The target is the 50S ribosomal protein L7ae from Ruminococcus, or possibly one domain of it. Its site spans a strand, neighbouring helices and loops, and the C-terminal tail, offering exposed backbone, nonpolar surface and positive charge.

Target sequence: MNCQQKIINLMTICRKAGKLIIGFDAAKNAVSDGSACCILISEDISDNTLKKIMNISGSIPVIKTGMKCSEAELYFNRKAAVAAVCDKGFARRFGELASQIKG

The binder is an antibody Fv, starting from: VH: EVQLVQSGGDLVQPGGSLRLSCAVSGFDIDLNAMTWVRQAPGRGLEWVSLIGISGSTYYADSVKGRFTISRDNSKNTLYLQMNSLRVEDTAVYYCARARLNIRVVGYRDYWGQGTLVTVSS VL: DIQMTQSPSALSASVGDRVTITCQASQDIRKYLNWYQQKPGKAPKLLIYDASNLQTGVPSRFSGGGSGTDFTFTISSLQPEDIATYYCHQIYDLPRTFGQGTKVELK

This is the structural model for those sequences.
Amino acid sequence: MNCQQKIINLMTICRKAGKLIIGFDAAKNAVSDGSACCILISEDISDNTLKKIMNISGSIPVIKTGMKCSEAELYFNRKAAVAAVCDKGFARRFGELASQIKG
Amino acid sequence: EVQLVQSGGDLVQPGGSLRLSCAVSGFDIDLNAMTWVRQAPGRGLEWVSLIGISGSTYYADSVKGRFTISRDNSKNTLYLQMNSLRVEDTAVYYCARARLNIRVVGYRDYWGQGTLVTVSS
Amino acid sequence: DIQMTQSPSALSASVGDRVTITCQASQDIRKYLNWYQQKPGKAPKLLIYDASNLQTGVPSRFSGGGSGTDFTFTISSLQPEDIATYYCHQIYDLPRTFGQGTKVELK
């Protein structure tokens, strides 16, 4: 199972646990109230949206999922460019999956 | 506000030991990769060590077997234990949040202020 | 180990000049190369990540390019505050090596 598929699988588990908050405004609010532990962004996120995410993320990690925004409909029944992970355990696991020390 | 506050630098004799500390506020070190980078006086930057999010540790060949990177997540503090010190280990040591080479993007760069380690007889 | 070779090791330029620094990797590192600025007595500061992306808050006169083994870093119009030493740094493989540095001085 490749890295992208592992990330997608973890996102579905994270959402079922109620810890994945989908949408830019919802993610911004989760960052503002301190509940967001990392932010997930689609592979095809627009430059404008990426700039907005970078302005609000502070020190929390921002992770590309490798999934296009439209591909999220297959898993979540909605397009998703941005999501917040609101649990430290899930965020650590996303970070581990996203981290390749060697290319 | 993010701060990486370093301590533990000293003058030591060859063969001695020293532990460097890097106390972090403003982000959780166990959600991030962390690294040590050193710079000998008048010289360029040299990567020393990295601890990944999973806790896996990595070292430059020049320090393998002598240096140990570790972290205490309850204190949000990164450490570098330096044993069997040599004159060529003399440098300013920086701790930093390491940028990863895959999907982690938009990463703000955070460095400690640096601490001097001098190894001389 | 991946060797990172910077050119030149030092240069002098006037305010307003275009400055170009090159970095060559001993093997293909795709785009996993960062550029750092360091002023005396200060920690390094990330300017460019993943070869060509400008870090947040970095002035647009800085840019980077290249992939594979050959990379460039450019200051389009040198300012007095850009006097520093610049390093490329590969994060493709361990050990994560730096270039030797390029000292940029005001003419």
């Amino acid at each position: 199972m490749n890295c992208q598929q592992k990330i997608i699988n973890l996102m579905t588990i994270c959402r079922k646990a109620g810890k994945l908050i989908i949408g830019f405004d919802a993610a911004k609010n989760a960052v503002s109230d301190g509940s967001a532990c990392c932010i997930l962004i689609s592979e095809d996120i627009s430059d404008n949206t990426l700039k907005k995410i970078m302005n609000i993320s502070g020190s929390i990690p921002v992770i590309k999922t490798g999934m296009k925004c439209s591909e999220a409909e297959l898993y979540f029944n909605r397009k998703a460019a941005v999501a917040a992970v609101c649990d430290k355990g899930f965020a650590r696991r996303f970070g581990e999956l996203a981290s390749q020390i060697k290319g | 506000e993010v701060q990486l506050v370093q301590s533990g630098g000293d003058l030591v004799q060859p063969g001695g030991s020293l532990r460097l500390s890097c106390a972090v506020s403003g982000f959780d070190i166990d959600l991030n990769a962390m690294t040590w980078v050193r710079q000998a006086p008048g010289r360029g930057l040299e990567w020393v060590s990295l601890i990944g999010i999973s806790g896996s540790t990595y070292y430059a060949d020049s320090v393998k077997g002598r240096f140990t990177i570790s972290r205490d997540n309850s204190k949000n503090t990164l450490y570098l234990q330096m044993n069997s010190l040599r004159v060529e280990d003399t440098a300013v040591y920086y701790c930093a949040r390491a940028r990863l080479n895959i999907r982690v993007v938009g990463y703000r760069d955070y460095w400690g202020q640096g601490t001097l380690v001098t190894v001389s007889s | 180990d991946i060797q990172m070779t910077q050119s030149p090791s030092a240069l002098s330029a006037s305010v307003g000049d275009r400055v170009t620094i090159t970095c060559q990797a001993s093997q293909d590192i795709r785009k996993y190369l960062n550029w750092y600025q360091q002023k005396p007595g200060k920690a390094p500061k990330l300017l460019i990540y993943d070869a060509s992306n400008l870090q947040t808050g970095v002035p647009s006169r800085f840019s980077g390019g290249g992939s594979g083994t050959d990379f460039t870093f450019t200051i389009s119009s040198l300012q007095p505050e850009d006097i520093a030493t610049y390093y490329c740094h590969q994060i493709y493989d361990l050990p994560r090596t730096f270039g030797q540095g390029t000292k940029v001085e005001l003419k």

All structures and binding effects described here come from computation, not measurement. Numbering is sequential along each chain. Binder residues carry HC (heavy chain) or LC (light chain), and unprefixed residues are the target's.

At the start, CDR-H3 pairs backbone to backbone with Val62 and Lys64, CDR-H1 forms salt bridges with Lys88, and CDR-H2 lies against Gly95 and Glu96.

## Trial 1: Three loops

HC Ile53→Ala/HC Asn101→Asp/LC Arg96→Trp ranks worse than the starting design. In CDR-H2, HC Ile53 covers Gly95 and Glu96; in CDR-H3, HC Asn101 hydrogen-bonds to the Ile101 backbone; in CDR-L3, LC Arg96 grazes Ile101. The variant cannot be placed reliably, and no single swap can be blamed.

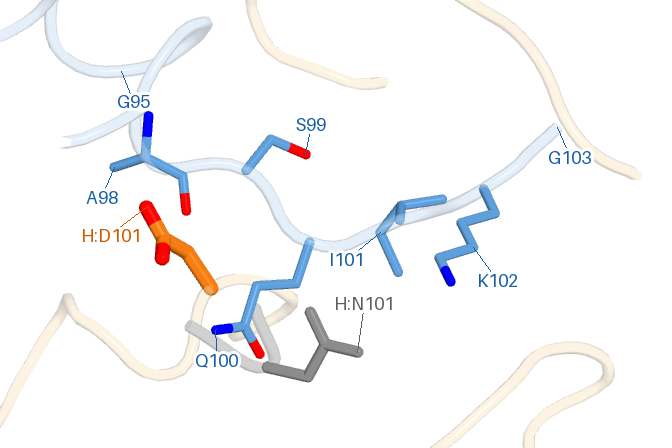
HC Asn101→Asp near Ala98 to Gly103, with the old side chain gray, the new one orange and target residues blue. Throughout, dashed lines are the polar contacts of just the one model drawn; the text follows the consensus of the predictions, so the two can differ.

## Trial 2: HC 54

With HC Ser54→Tyr in CDR-H2, the modelled interaction gets far weaker. Serine rests against Glu96, whereas the tyrosine variant has no dependable pose. The ring may be too large to sit beside this helix.

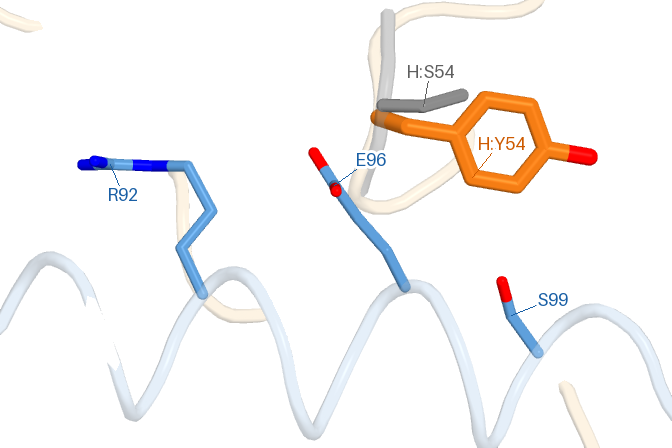
HC Ser54→Tyr with Arg92, Glu96 and Ser99.

## Trial 3: LC 32

LC Tyr32→Leu in CDR-L1 ranks better and becomes the running best. Tyrosine makes no lasting target contact, while leucine brushes Gly103 and HC Asn101 gains packing on Gln100. The smaller side chain may let the tail settle, though these contacts explain little.

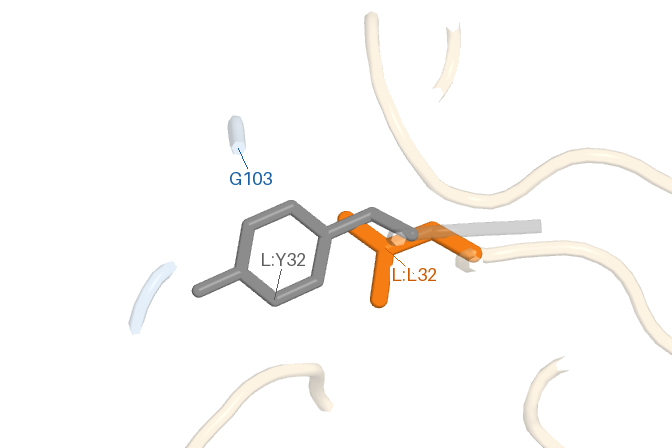
LC Tyr32→Leu with Gly103.

## Trial 4: HC 53

HC Ile53→Leu scores below the running best. Isoleucine covers both Gly95 and Glu96, but leucine keeps only Gly95, and new contacts between CDR-H3 and the tail do not compensate. Branching close to the backbone probably suits this helix surface better.

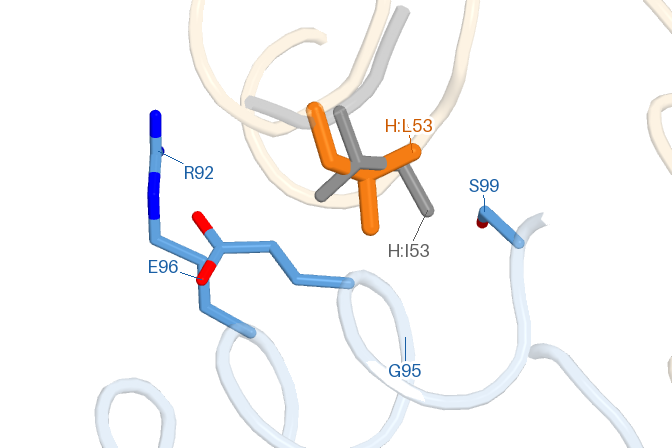
HC Ile53→Leu with Arg92, Gly95 and Glu96.

## Trial 5: HC 32

HC Asn32→Tyr in CDR-H1 is predicted to weaken binding greatly. Asparagine only skims Pro61, and with tyrosine the complex has no clear arrangement. A light contact evidently need not mean room for a ring.

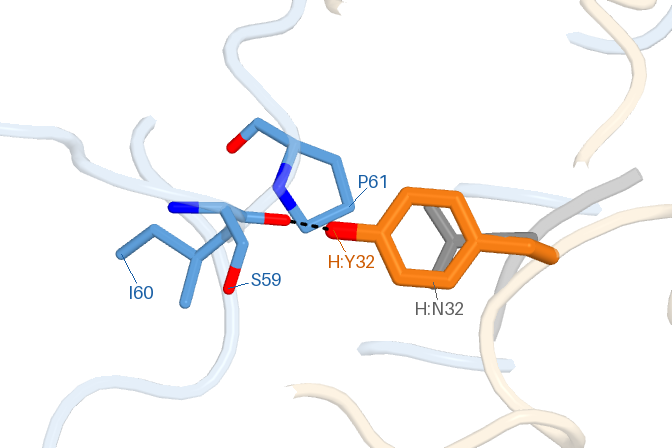
HC Asn32→Tyr with Ser59, Ile60 and Pro61.

## Trial 6: HC 104

The modelled interaction gets stronger with HC Val104→Phe in CDR-H3, which is carried forward. Valine hardly reaches Val62, Ile63 and Ala98, whereas phenylalanine packs against Ile63, Gly95 and Ala98. The ring appears to fill a nonpolar hollow between strand and helix, where the target's small residues leave space.

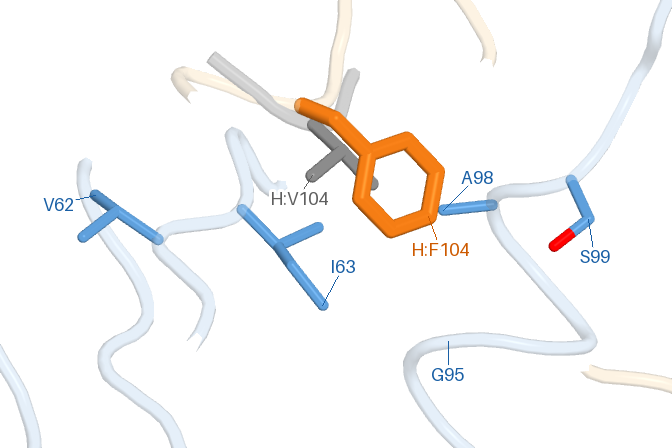
HC Val104→Phe with Ile63, Gly95 and Ala98.

## Trial 7: HC 100

HC Leu100→Phe in CDR-H3 ranks level with the running best and is not kept. Both side chains lie against Ser99, and neighbouring contacts are traded. Extra nonpolar bulk seems to offer nothing beside this small polar residue.

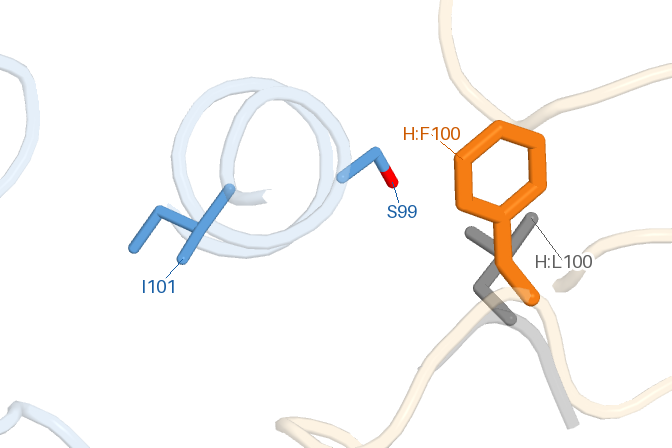
HC Leu100→Phe with Ser99 and Ile101.

## Trial 8: HC 103

HC Arg103→Trp in CDR-H3 ranks worse. Arginine packs against Cys3 and Ala98 and donates hydrogen bonds to the Lys64 and Thr65 backbone. Tryptophan keeps the main-chain pairing with Lys64 and lies against Lys64, Gly66 and Ile101, but that packing apparently cannot replace the side-chain hydrogen bonds.

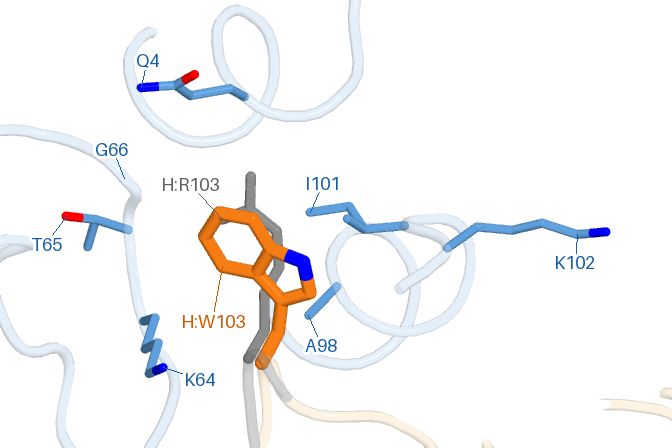
HC Arg103→Trp with Lys64, Thr65, Gly66 and Ile101.

## Trial 9: HC 30

HC Asp30→Asn in CDR-H1 is predicted to weaken binding. The salt bridge with Lys88 gives way to packing on Arg92, and HC Asp28 and HC Leu31 stop packing on Lys88. As the side chains are nearly the same size, the lost negative charge is the likely cause.

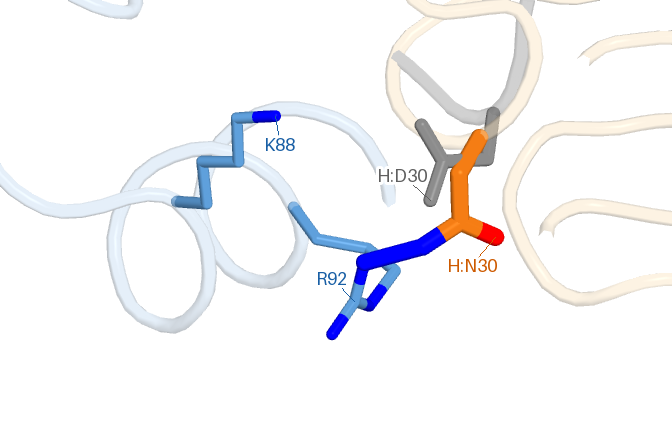
HC Asp30→Asn with Lys88 and Arg92.

## Trial 10: HC 108

HC Arg108→Tyr in CDR-H3 scores far below the running best. Arginine hydrogen-bonds to the backbone of Met54 and Gly58, at the end of a helix, while the tyrosine variant's placement is uncertain. Exposed carbonyls there plausibly favor a flexible, positive donor over a rigid phenol.

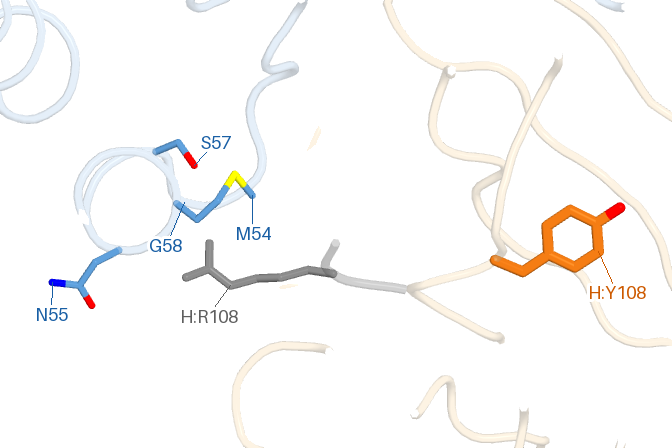
HC Arg108→Tyr, laid onto the earlier design's pose, with Met54 and Gly58.

## Trial 11: HC 103

Under HC Arg103→Leu, the modelled interaction gets weaker. Leucine retains the main-chain pairing with Lys64 and the contact with Ala98, but loses Cys3 and cannot make arginine's side-chain hydrogen bonds. As with tryptophan, losing those bonds probably matters.

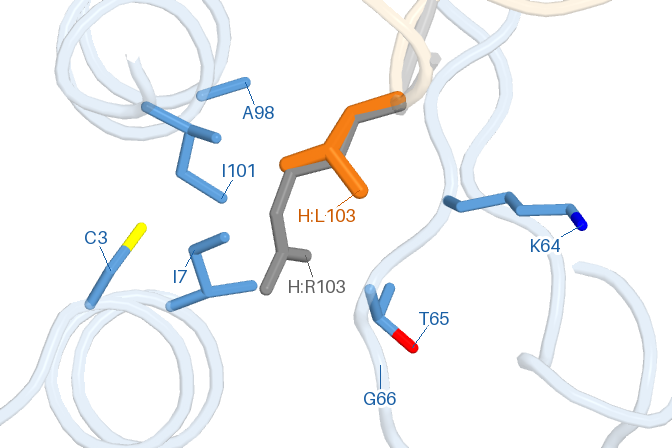
HC Arg103→Leu with Cys3, Lys64, Thr65 and Ala98.

## Trial 12: HC 100

HC Leu100→Glu scores above the running best and replaces it. Glutamate rests on Ser99 just as leucine does. Nearby, HC Asn101 exchanges its hydrogen bond to the Gln100 backbone for bonds to Ser99 and Ile101, and HC Ile102 meets Gly103. Where phenylalanine makes no difference, a polar side chain may help the loop settle along the tail. No new salt bridge explains the gain.

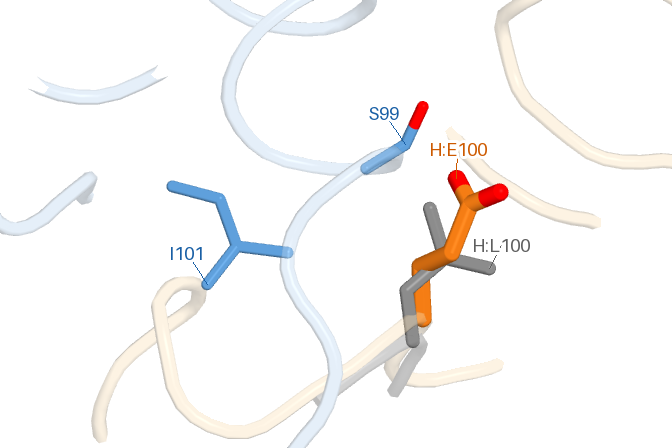
HC Leu100→Glu with Ser99 and Ile101.

## Trial 13: HC 104

HC Phe104→Gln ranks far worse. The ring's packing on Ile63, Gly95, Ala98 and Ser99 dwindles to glancing contacts with Pro61, Val62 and Ile63, and HC Asn101 loses its hydrogen bonds to the target backbone. Together with valine, this suggests that the hollow needs both bulk and nonpolar character.

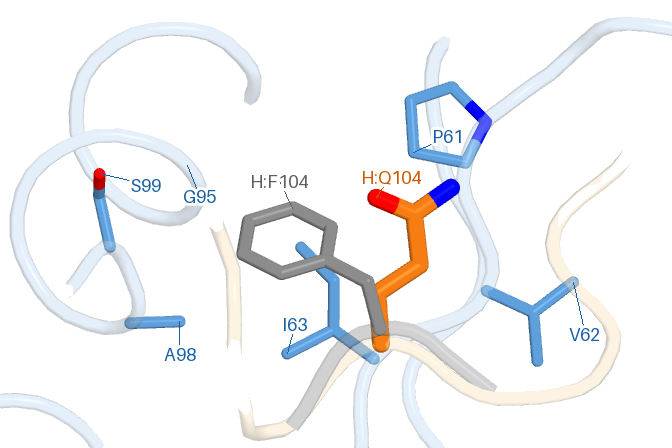
HC Phe104→Gln with Ile63, Gly95, Ala98 and Ser99.

## Trial 14: HC 30, 103 and 107

HC Asp30→Glu/HC Arg103→Tyr/HC Tyr107→Phe leaves predicted binding about the same and is not kept. The longer acid bridges to Arg92 as well as Lys88, and either ring at HC 107 in CDR-H3 only grazes Met54. Tyrosine at HC 103 matches arginine's main-chain pairing and its packing on Lys64 and Ile101. In this running best, arginine lacks its earlier side-chain hydrogen bonds, so there may be less to lose. Opposing effects could also cancel.

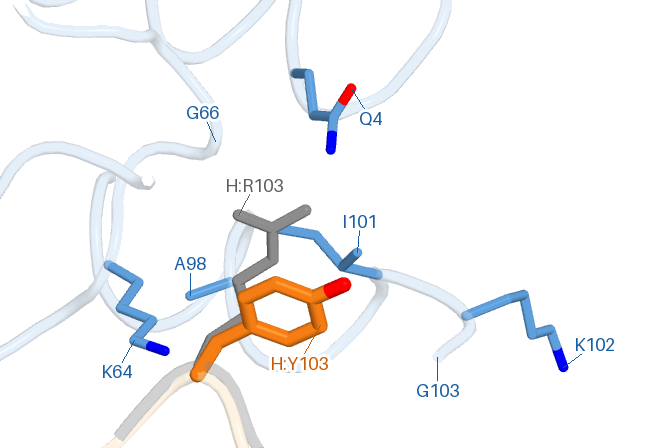
HC Arg103→Tyr with Lys64, Ala98 and Ile101.

## Trial 15: HC 30, 101 and 102

HC Asp30→Glu/HC Asn101→Gly/HC Ile102→Met is predicted to strengthen binding, and all three swaps are carried forward. Glutamate packs against Lys88 and Arg92, moving the salt bridge to Arg92. In CDR-H3, glycine gives up asparagine's hydrogen bonds and only skims Gln100, while HC 102 trades packing on Gly103 for a hydrogen bond from its backbone to Gln100. HC Leu31 also reaches Cys37, and HC Leu50 reaches Ile101. Glycine's flexibility may let the loop reseat, but the credit cannot be divided.

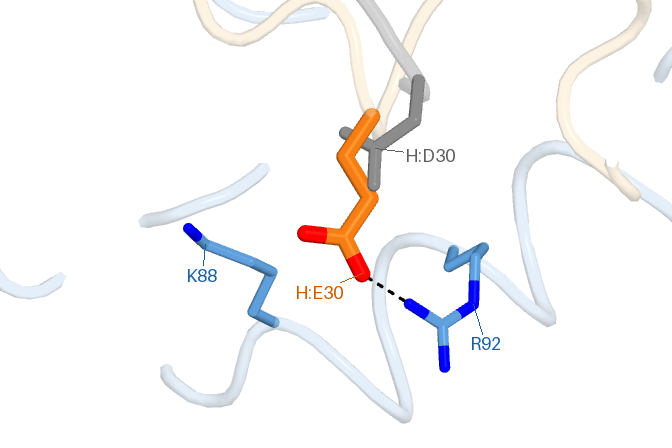
HC Asp30→Glu with Lys88 and Arg92.

## Trial 16: HC 52, 53 and 103

With HC Gly52→Lys/HC Ile53→Leu/HC Arg103→Ala, the modelled interaction gets much weaker. Neither residue at HC 52 in CDR-H2 steadily engages the target, and leucine again loses Glu96. Alanine keeps the main-chain pairing and Ala98, but forfeits Cys3, Ile7 and the hydrogen bonds to Lys64 and Thr65 that arginine has regained. These losses echo earlier trials, although each swap's share is unknown.

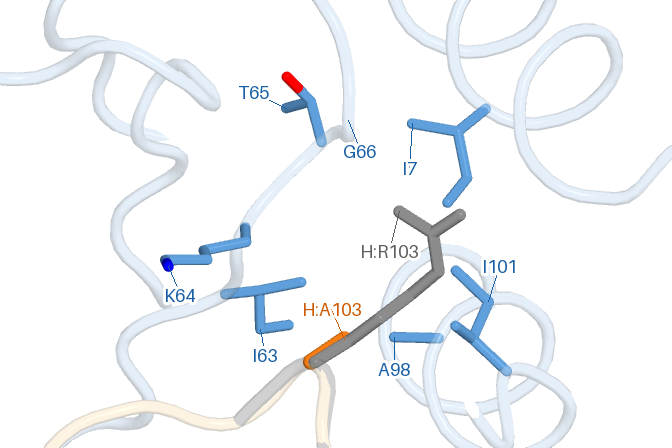
HC Arg103→Ala with Ile7, Lys64, Thr65 and Ala98.

## What the predictions favor

The best design overall comes from trial 15. It carries HC Asp30→Glu/HC Leu100→Glu/HC Asn101→Gly/HC Ile102→Met/HC Val104→Phe/LC Tyr32→Leu and ranks far better than the start, with a confidently predicted interface.

Its sequence is: VH: EVQLVQSGGDLVQPGGSLRLSCAVSGFDIELNAMTWVRQAPGRGLEWVSLIGISGSTYYADSVKGRFTISRDNSKNTLYLQMNSLRVEDTAVYYCARAREGMRFVGYRDYWGQGTLVTVSS VL: DIQMTQSPSALSASVGDRVTITCQASQDIRKLLNWYQQKPGKAPKLLIYDASNLQTGVPSRFSGGGSGTDFTFTISSLQPEDIATYYCHQIYDLPRTFGQGTKVELK

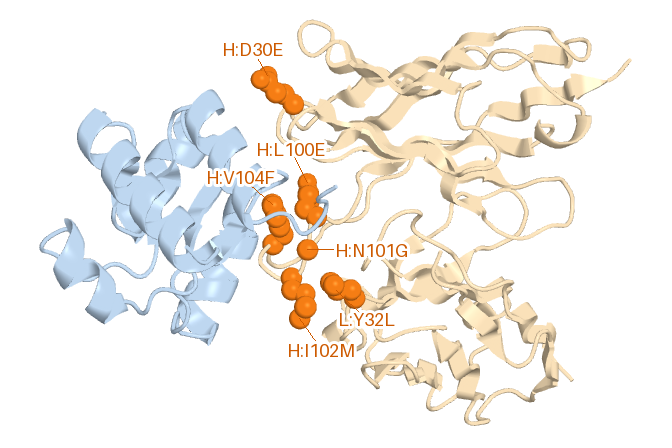
The whole final complex, with the target pale blue, the binder pale orange and side chains that differ from the start as orange spheres.

The predictions favor a CDR-H3 that pairs with the target's strand through HC 103 and HC 105 and sets a large nonpolar ring, HC Phe104, against Ile63, Gly95 and Ala98. Arginines at HC 103 and HC 108 supply hydrogen bonds to exposed backbone, at Lys64 and Thr65 and at Met54 and Gly58 respectively. An acid at HC 30 suits Lys88 and Arg92, and isoleucine at HC 53 fits over Gly95 and Glu96. Near the tail, glutamate is preferred at HC 100 and leucine at LC 32, while HC Gly101 and HC Met102 have support only in combination with HC Glu30.

The predictions argue against tyrosine at HC 32, 54 or 108, leucine at HC 53, a neutral amide at HC 30 or 104, and replacing HC Arg103 with a side chain that gives up its hydrogen bonds. Added bulk is favored where it has a nonpolar hollow to fill.